# Designing an antibody Fv against phosphohistidine phosphatase SixA

Target, SixA from Gammaproteobacteria: MRIYIMRHGEAENFAPSDAERPLTQRGRSQSAQIATQLHERLNQQPIDWVWVSPYLRAQQTWQTLADVLSEPKQISTVADITPYGEAEEVAAYLKAAIDVERPESVLLVSHLPLVGYLTAELDPSIQPPMFRTSAIAALEYNPETGRAEFLWQDVPQ

Starting Fv: VH: QVQLVQSGAEVKKPGASVKVSCKASGYSFILSEIHWVRQAPGQGLEWMGRIKPLMDKTKYAPRLQDRVTMTRDTSTSTVYMELSSLRSEDTAVYYCARSTIIDPGLDYWGQGTTVTVSS VL: DVVMTQSPLSLPVTLGQPASISCKSSQSLLIGKSKFFLNWFQQRPGQSPRRLIYEASKRASGVPDRFSGSGSGTDFTLKISRVEAEDVGVYYCMQNLQGPYTFGQGTRLEIK

Predicted starting complex, target first:
């Protein structure tokens, strides 16, 4: 099954709080570009699960993707994937949830540094990849072995 | 059928400790969080903290963090809350309540455990 | 900490009449376009709390449709369209946007 890990789009530098920093226009445009590329890779099929950080910039990134992608089976706001999320804990929860419910695909919309460390936690054979804003990585996860393999990463232009 | 079943009522003296159990059934215990909420007589609800059983992660309310400890036993699907250095103001009904990663609200509650602290 | 303020604290109602309870938060509980971190609970006399509403307006499973929730960023309302005898109890709002989770003071609903 497929796991997709995405860093939110470019966000404004200033807001009433860090969690309330909205996307820039460039962040929306780059996220829409990534959404188009992902939709094509999916052959227009929906992602089963979408997990989104509660932070505004992640929520708005998902809203931009949702305008392009087919409607997922389930969308959840997940507090554990904020910038302060711990990769080992998140990987353990993600694997356990996949092992119980067996979705065919999962997308996480999250932040640095978590997206890089989570990718390497799932595939220990690689170093944490760099994520530019709106970058998305794909892994193939085997629930029978509990192991994932990094496949590719798309970055906006 | 989601159920949270708590241990029975306790009577304690000031300065003692109490340990309340909460046994979960009817769902995947390791994929959820167990929160503890207490209610003093005639008073409202106070969140005490929560435990994530999968990796034994805890977070406590700042007012209580020096006196509260939460633990779990995954083999029995049971969470424990221990409150030390008891005072009369700790007299309350203690509830466990569930949340999940996709629904972080407190969707199911235990029956409550009355803890009475008296000299 | 996010402060939750309920009003009224005491609500006597005649059977079959509507009831309305207000809850205000010290900061916005809205993330994105429509994700609200606001819940409503009912506590009947001698019982544990029961969740009625999550995400400000969504009824929990098994909750009658006479209960409804609404709100905006900081101002939320629970409505009971026709109060029944079984609705006697204390109603609490709770925010779950950030820890510690915090509750309103409670609203005691009683039949006149």
């Amino acid at each position: 099954m497929r796991i997709y890990i995405m860093r939110h789009g470019e966000a404004e530098n200033f807001a009433p709080s860090d969690a309330e920093r909205p996307l820039t226009q460039r962040g929306r445009s780059q996220s829409a570009q990534i959404a188009t590329q992902l939709h094509e890779r999916l052959n227009q099929q929906p992602i089963d699960w979408v997990w989104v950080s509660p932070y505004l910039r992640a929520q708005q990134t998902w809203q931009t993707l949702a305008d392009v992608l087919s409607e997922p089976k389930q969308i959840s706001t997940v507090a554990d994937i904020t910038p302060y999320g711990e990769a080992e804990e998140v990987a353990a929860y993600l694997k356990a949830a996949i092992d119980v419910e067996r979705p065919e695909s999962v997308l996480l919309v999250s932040h640095l540094p978590l997206v890089g460390y989570l990718t390497a936690e799932l595939d220990p054979s690689i170093q944490p990849p760099m994520f530019r804003t709106s970058a998305i990585a794909a892994l193939e996860y085997n629930p029978e072995t509990g192991r994932a393999e990094f496949l590719w990463q798309d970055v906006p232009q | 059928q989601v159920q949270l079943v708590q241990s029975g009522a306790e009577v304690k003296k000031p300065g003692a400790s109490v340990k309340v159990s909460c046994k979960a059934s009817g769902y995947s215990f390791i994929l959820s969080e167990i929160h503890w909420v207490r209610q003093a007589p005639g008073q409202g609800l106070e969140w005490m903290g929560r435990i994530k059983p999968l990796m034994d992660k805890t977070k406590y309310a700042p007012r209580l963090q020096d006196r509260v400890t939460m633990t779990r036993d995954t083999s029995t699907s049971t969470v424990y809350m221990e409150l030390s250095s008891l005072r009369s103001e700790d007299t309350a009904v203690y509830y466990c309540a569930r949340s999940t990663i996709i629904d972080p609200g407190l969707d199911y509650w235990g029956q409550g455990t009355t803890v009475t602290v008296s000299s | 900490d996010v402060v939750m303020t309920q009003s009224p604290l005491s609500l006597p109602v005649t059977l079959g009449q509507p009831a309305s309870i207000s809850c205000k938060s010290s900061q916005s509980l809205l993330i994105g376009k429509s994700k609200f971190f606001l819940n409503w609970f009912q506590q009947r006399p001698g019982q544990s709390p029961r969740r009625l509403i999550y995400e400000a307006s969504k009824r929990a499973s098994g909750v009658p449709d006479r209960f409804s929730g609404s709100g905006s960023g900081t101002d939320f309302t629970l409505k009971i369209s026709r109060v029944e005898a079984e609705d006697v109890g204390v109603y609490y709002c709770m925010q779950n946007l950030q820890g510690p989770y915090t509750f309103g003071q409670g609203t005691r609903l009683e039949i006149k």

HC and LC mark the binder's heavy and light chains, each numbered sequentially. All structures and binding outcomes here are predictions, with no measurements behind them.

The target site spans a helical face from E89 to E101, strand residues W51, S76 and T77, and loops carrying P54 and V78 to D80. Initially, CDR-H1 and CDR-H2 meet the helix, CDR-H3 reaches between helix and strands, and CDR-L1 lies by target P54 and T77. Each variant is compared with its parent, the best design so far.

## HC L to Y at position 31

Changing L to Y at HC position 31 gives a poorer predicted binder. In CDR-H1, leucine rests against target A96, A97 and V100. The tyrosine variant cannot be placed reliably, so crowding is only a possible explanation.

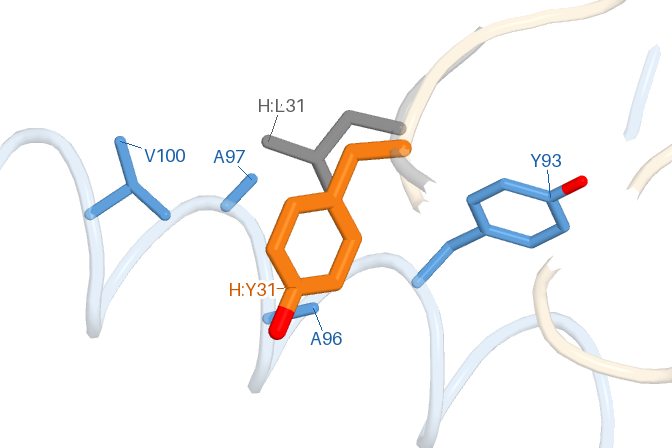
HC L to Y at position 31, overlaid on the parent's pose near target Y93, A96, A97 and V100, with the old side chain gray, the new orange and target residues blue. Throughout, dashed lines are the polar contacts of just the one model drawn; the description keeps to bonds found in a majority of the models.

## LC I to S at position 31

With I to S at LC position 31, computed binding is about the same. This CDR-L1 residue trades nonpolar contact with target P54 for a hydrogen bond to Q59, perhaps an even exchange. The parent stays.

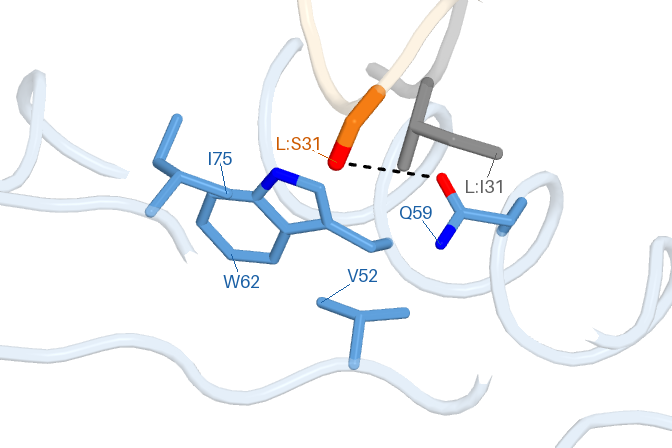
LC I to S at position 31, with the parent overlaid on the new pose, near target V52, Q59, W62 and I75.

## LC K to Y at position 35

The edit K to Y at LC position 35 is predicted to be helpful and is kept. Lysine touches target T77, whereas tyrosine also covers P54, plausibly because a flat ring fits well against proline. Elsewhere in CDR-L1, LC I31 gains contact with target Y55, and LC F37 with target A79.

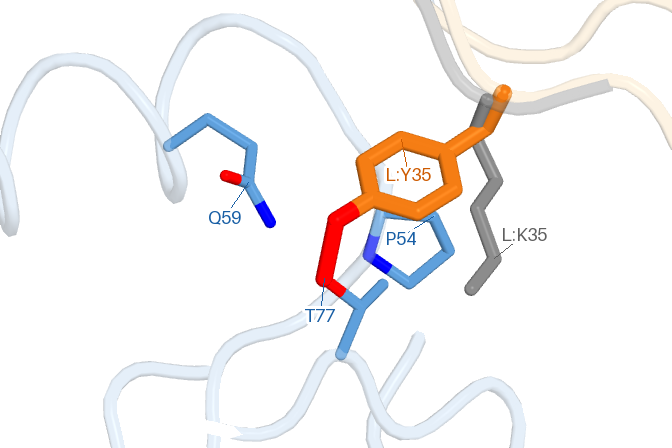
LC K to Y at position 35, with the parent overlaid on the new pose, near target P54, Q59 and T77.

## HC P to V at 53 and I to T at 102; LC I to A at 31 and Y to K at 35

Together, these four edits leave computed binding roughly level, and none is kept. HC V53 grazes target Y93, and HC T102 preserves contact with target W51 and S76. CDR-L1 loses contact with target A19, Y55 and A79, and LC position 35 no longer reaches target P54. The contacts do not explain why these losses are tolerated.

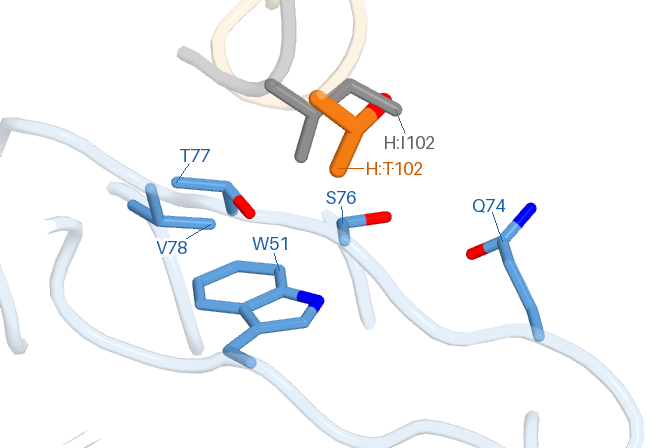
HC I to T at position 102, with target W51, Q74, S76, T77 and V78.

## HC E to H at position 33

Computed binding goes up with E to H at HC position 33, making this the new parent. The CDR-H1 glutamate only brushes target Y93, while histidine lies against it and forms a hydrogen bond. A polar ring may suit tyrosine, and removing negative charge from a binder facing acidic residues may also help.

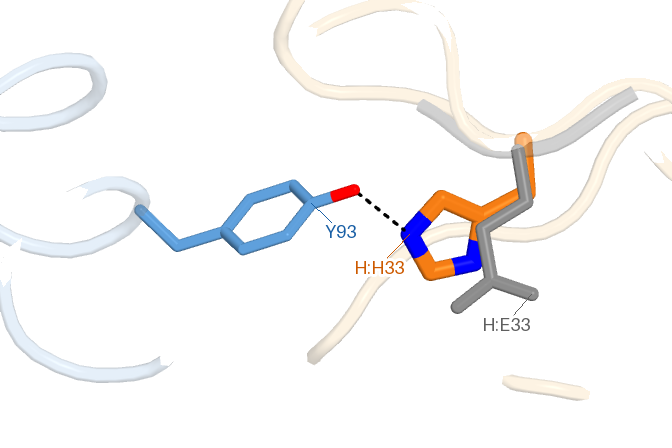
HC E to H at position 33, beside target Y93.

## HC K to E at position 57

The predicted effect of K to E at HC position 57 is strongly negative. A CDR-H2 salt bridge to target E89 gives way to neighboring negative charges, which probably repel. HC M55 also loses contact with target E89, and LC K33 with target L56. HC K52 gains a salt bridge to target D80, apparently too little to compensate.

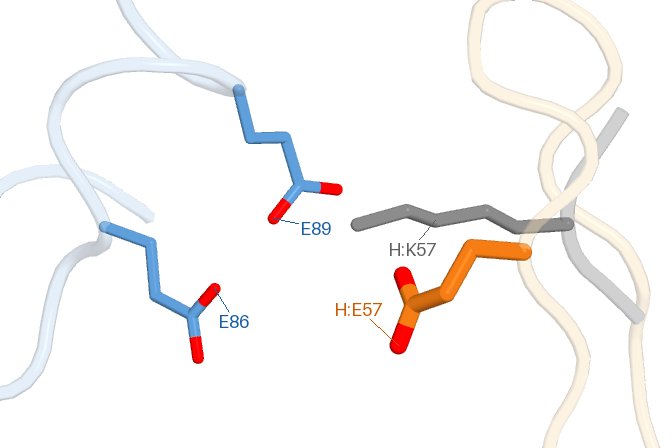
HC K to E at position 57, with target E86 and E89.

## HC I to F at position 101

Changing I to F at HC position 101 yields a better predicted binder, which becomes the parent. This CDR-H3 residue retains contact with target W51, V78, D80 and Y93 and now reaches V90. The larger ring probably fills this mostly hydrophobic pocket more completely. Meanwhile, HC I102 shifts from target S76 to V78.

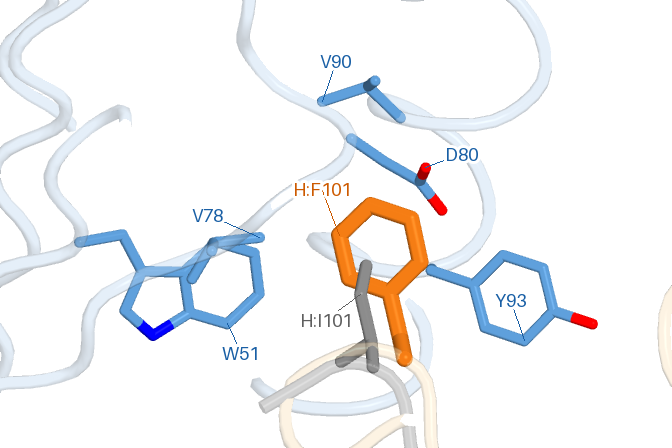
HC I to F at position 101, among target W51, V78, D80, V90 and Y93.

## HC H to I at 33, P to V at 53 and M to L at 55; LC G to L at 99

This combination has a positive predicted effect, and all four edits carry forward. HC L55 touches target E89 and Y93, where methionine touches E88, E89 and A92. HC I33 gives up the hydrogen bond to target Y93 and only skims that residue. HC position 53 and LC position 99 make no stable target contact before or after. No single edit can take the credit.

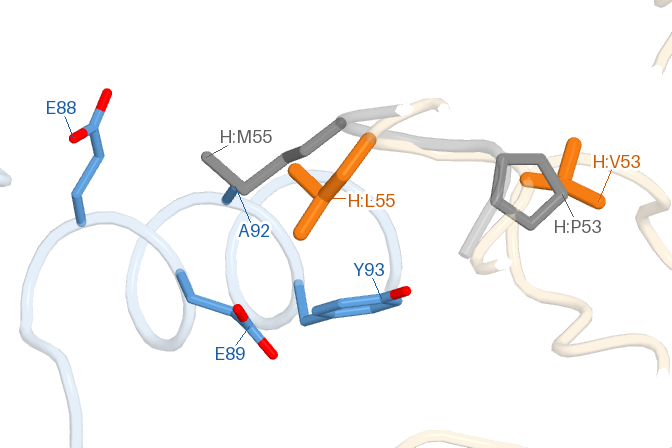
HC M to L at position 55 and P to V at position 53, with target E88, E89, A92 and Y93.

## HC L to F at position 31

Computed binding goes down with L to F at HC position 31. Both residues meet target A96, A97 and V100, so the contacts alone give no reason. Since tyrosine also fares worse, this helical patch seems to prefer leucine's shape to an aromatic ring.

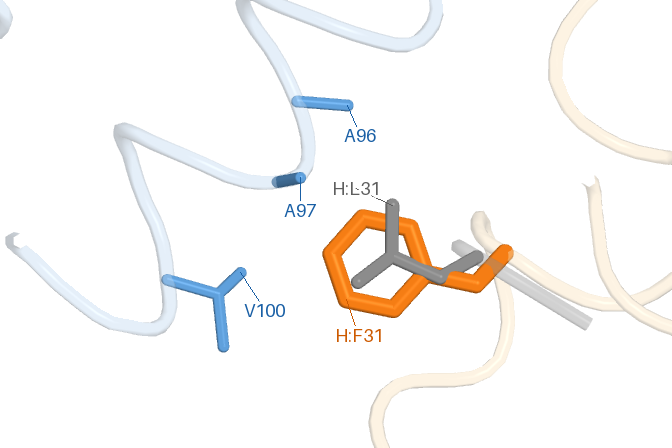
HC L to F at position 31, beside target A96, A97 and V100.

## HC K to H at position 52

The edit K to H at HC position 52 is predicted to be harmful. The CDR-H2 lysine forms a salt bridge with target E89, whereas histidine makes no lasting target contact. It probably lacks both the reach and the charge.

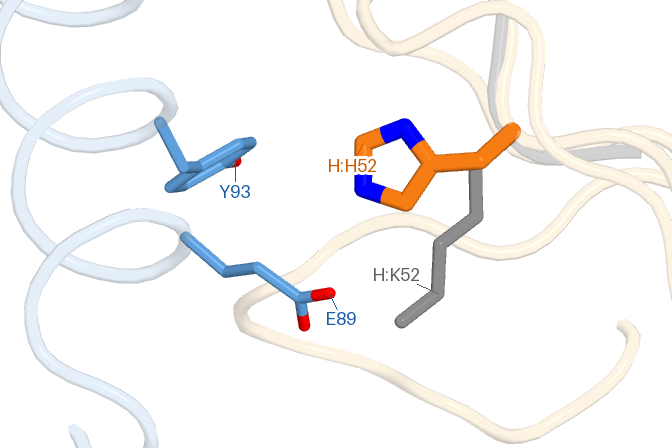
HC K to H at position 52, with target E89 and Y93.

## HC F to V at position 101

With F to V at HC position 101, the variant is a poorer predicted binder. Valine keeps target D80 and Y93 but loses W51, V78 and V90. Like the comparison with isoleucine, this suggests that the pocket rewards a large side chain.

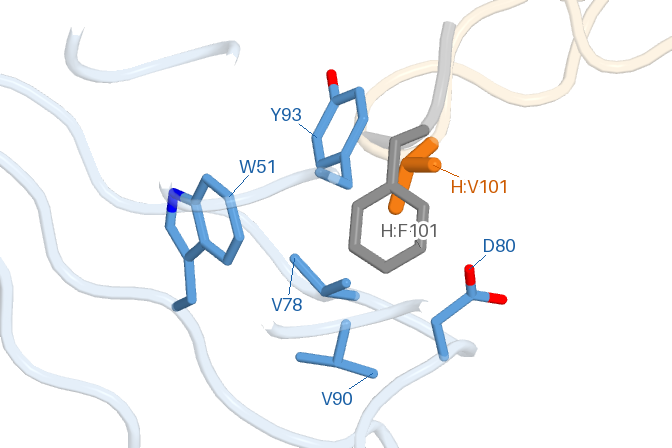
HC F to V at position 101, among target W51, V78, D80, V90 and Y93.

## LC I to V at position 31

Changing I to V at LC position 31 is predicted to be harmless but brings no clear gain, so isoleucine stays. Both residues sit against target P54 and Y55, suggesting that the extra carbon matters little.

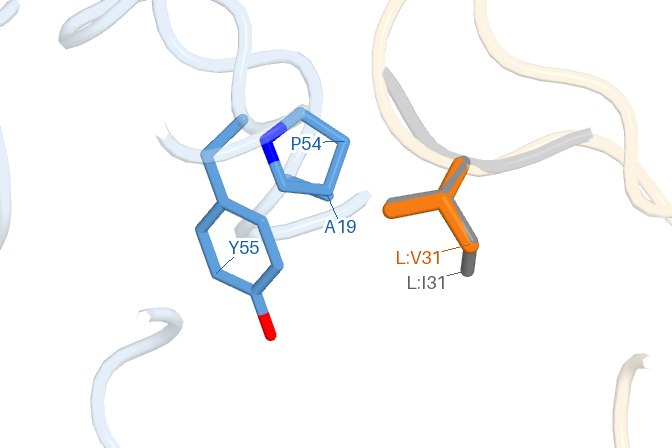
LC I to V at position 31, near target A19, P54 and Y55.

## HC L to R at position 55

Computed binding hardly moves with L to R at HC position 55, and the parent stands. Arginine replaces leucine's packing against target E89 and Y93 with salt bridges to E88 and E89 and packing against E88 and A92. Losing the aromatic contact and stripping water from the charges may offset the new bridges.

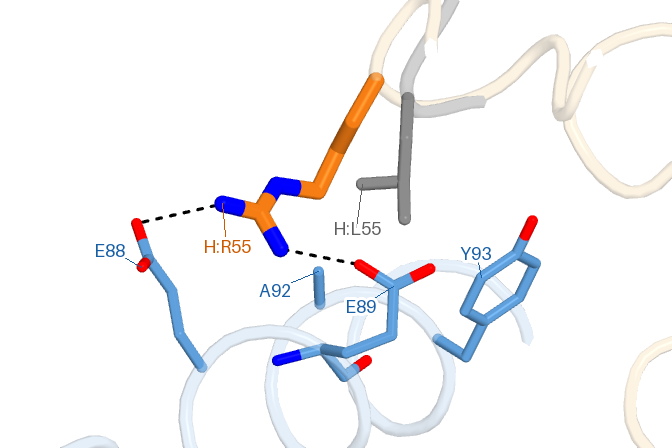
HC L to R at position 55, with target E88, E89, A92 and Y93.

## HC Y to H at 27, S to R at 28 and L to H at 55; LC F to Y at 37

These four edits make a much poorer predicted binder. HC R28 leaves target V100 for a salt bridge with E101, while HC position 27 shifts its faint contact the opposite way. HC L31 also loses target V100. HC H55 meets target A92 instead of E89 and Y93, and LC Y37 retains target A79. Disrupted packing along the helix may be responsible, but no edit can be singled out.

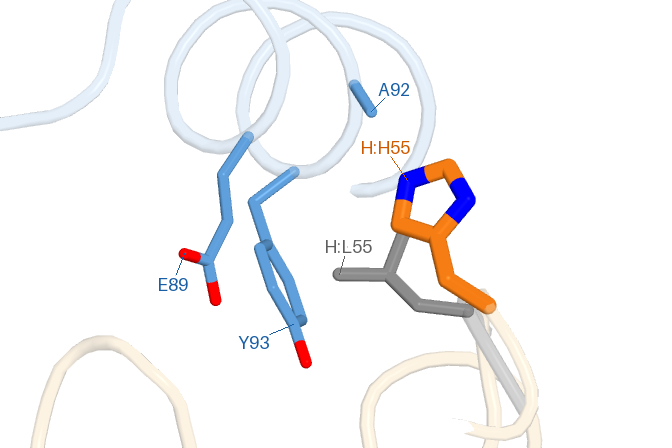
HC L to H at position 55, near target E89, A92 and Y93.

## The final design and what the target wants

Best design overall: VH: QVQLVQSGAEVKKPGASVKVSCKASGYSFILSIIHWVRQAPGQGLEWMGRIKVLLDKTKYAPRLQDRVTMTRDTSTSTVYMELSSLRSEDTAVYYCARSTFIDPGLDYWGQGTTVTVSS VL: DVVMTQSPLSLPVTLGQPASISCKSSQSLLIGKSYFFLNWFQQRPGQSPRRLIYEASKRASGVPDRFSGSGSGTDFTLKISRVEAEDVGVYYCMQNLQLPYTFGQGTRLEIK

It carries HC I33, V53, L55 and F101 with LC Y35 and L99, and is a far better predicted binder than the start.

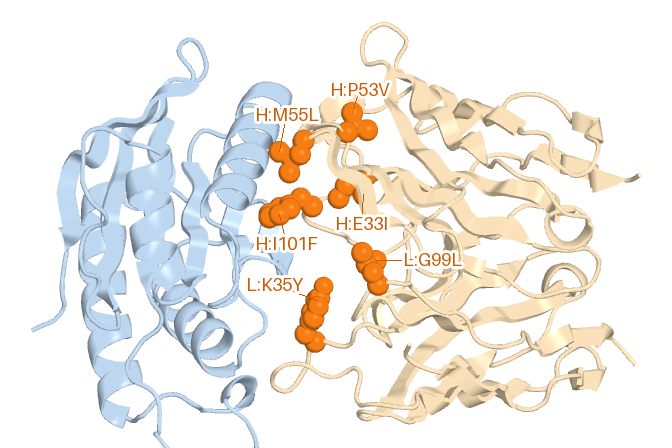
The final complex, with the target pale blue, the binder pale orange and side chains that differ from the start as orange spheres.

The predictions favor a large hydrophobic ring at HC position 101, between target W51, V78, V90 and Y93. They also favor lysines at HC positions 52 and 57, paired with target E89, and leucine at HC position 31 against target A96, A97 and V100. Tyrosine at LC position 35 suits target P54 and T77, although its removal is tolerated in one combination.

There is more freedom at LC position 31, which accepts serine or valine, and at HC position 55, where leucine and arginine fare alike. The predictions argue against aromatic rings at HC position 31, smaller side chains at HC position 101, and removing or reversing the positive charges facing target E89.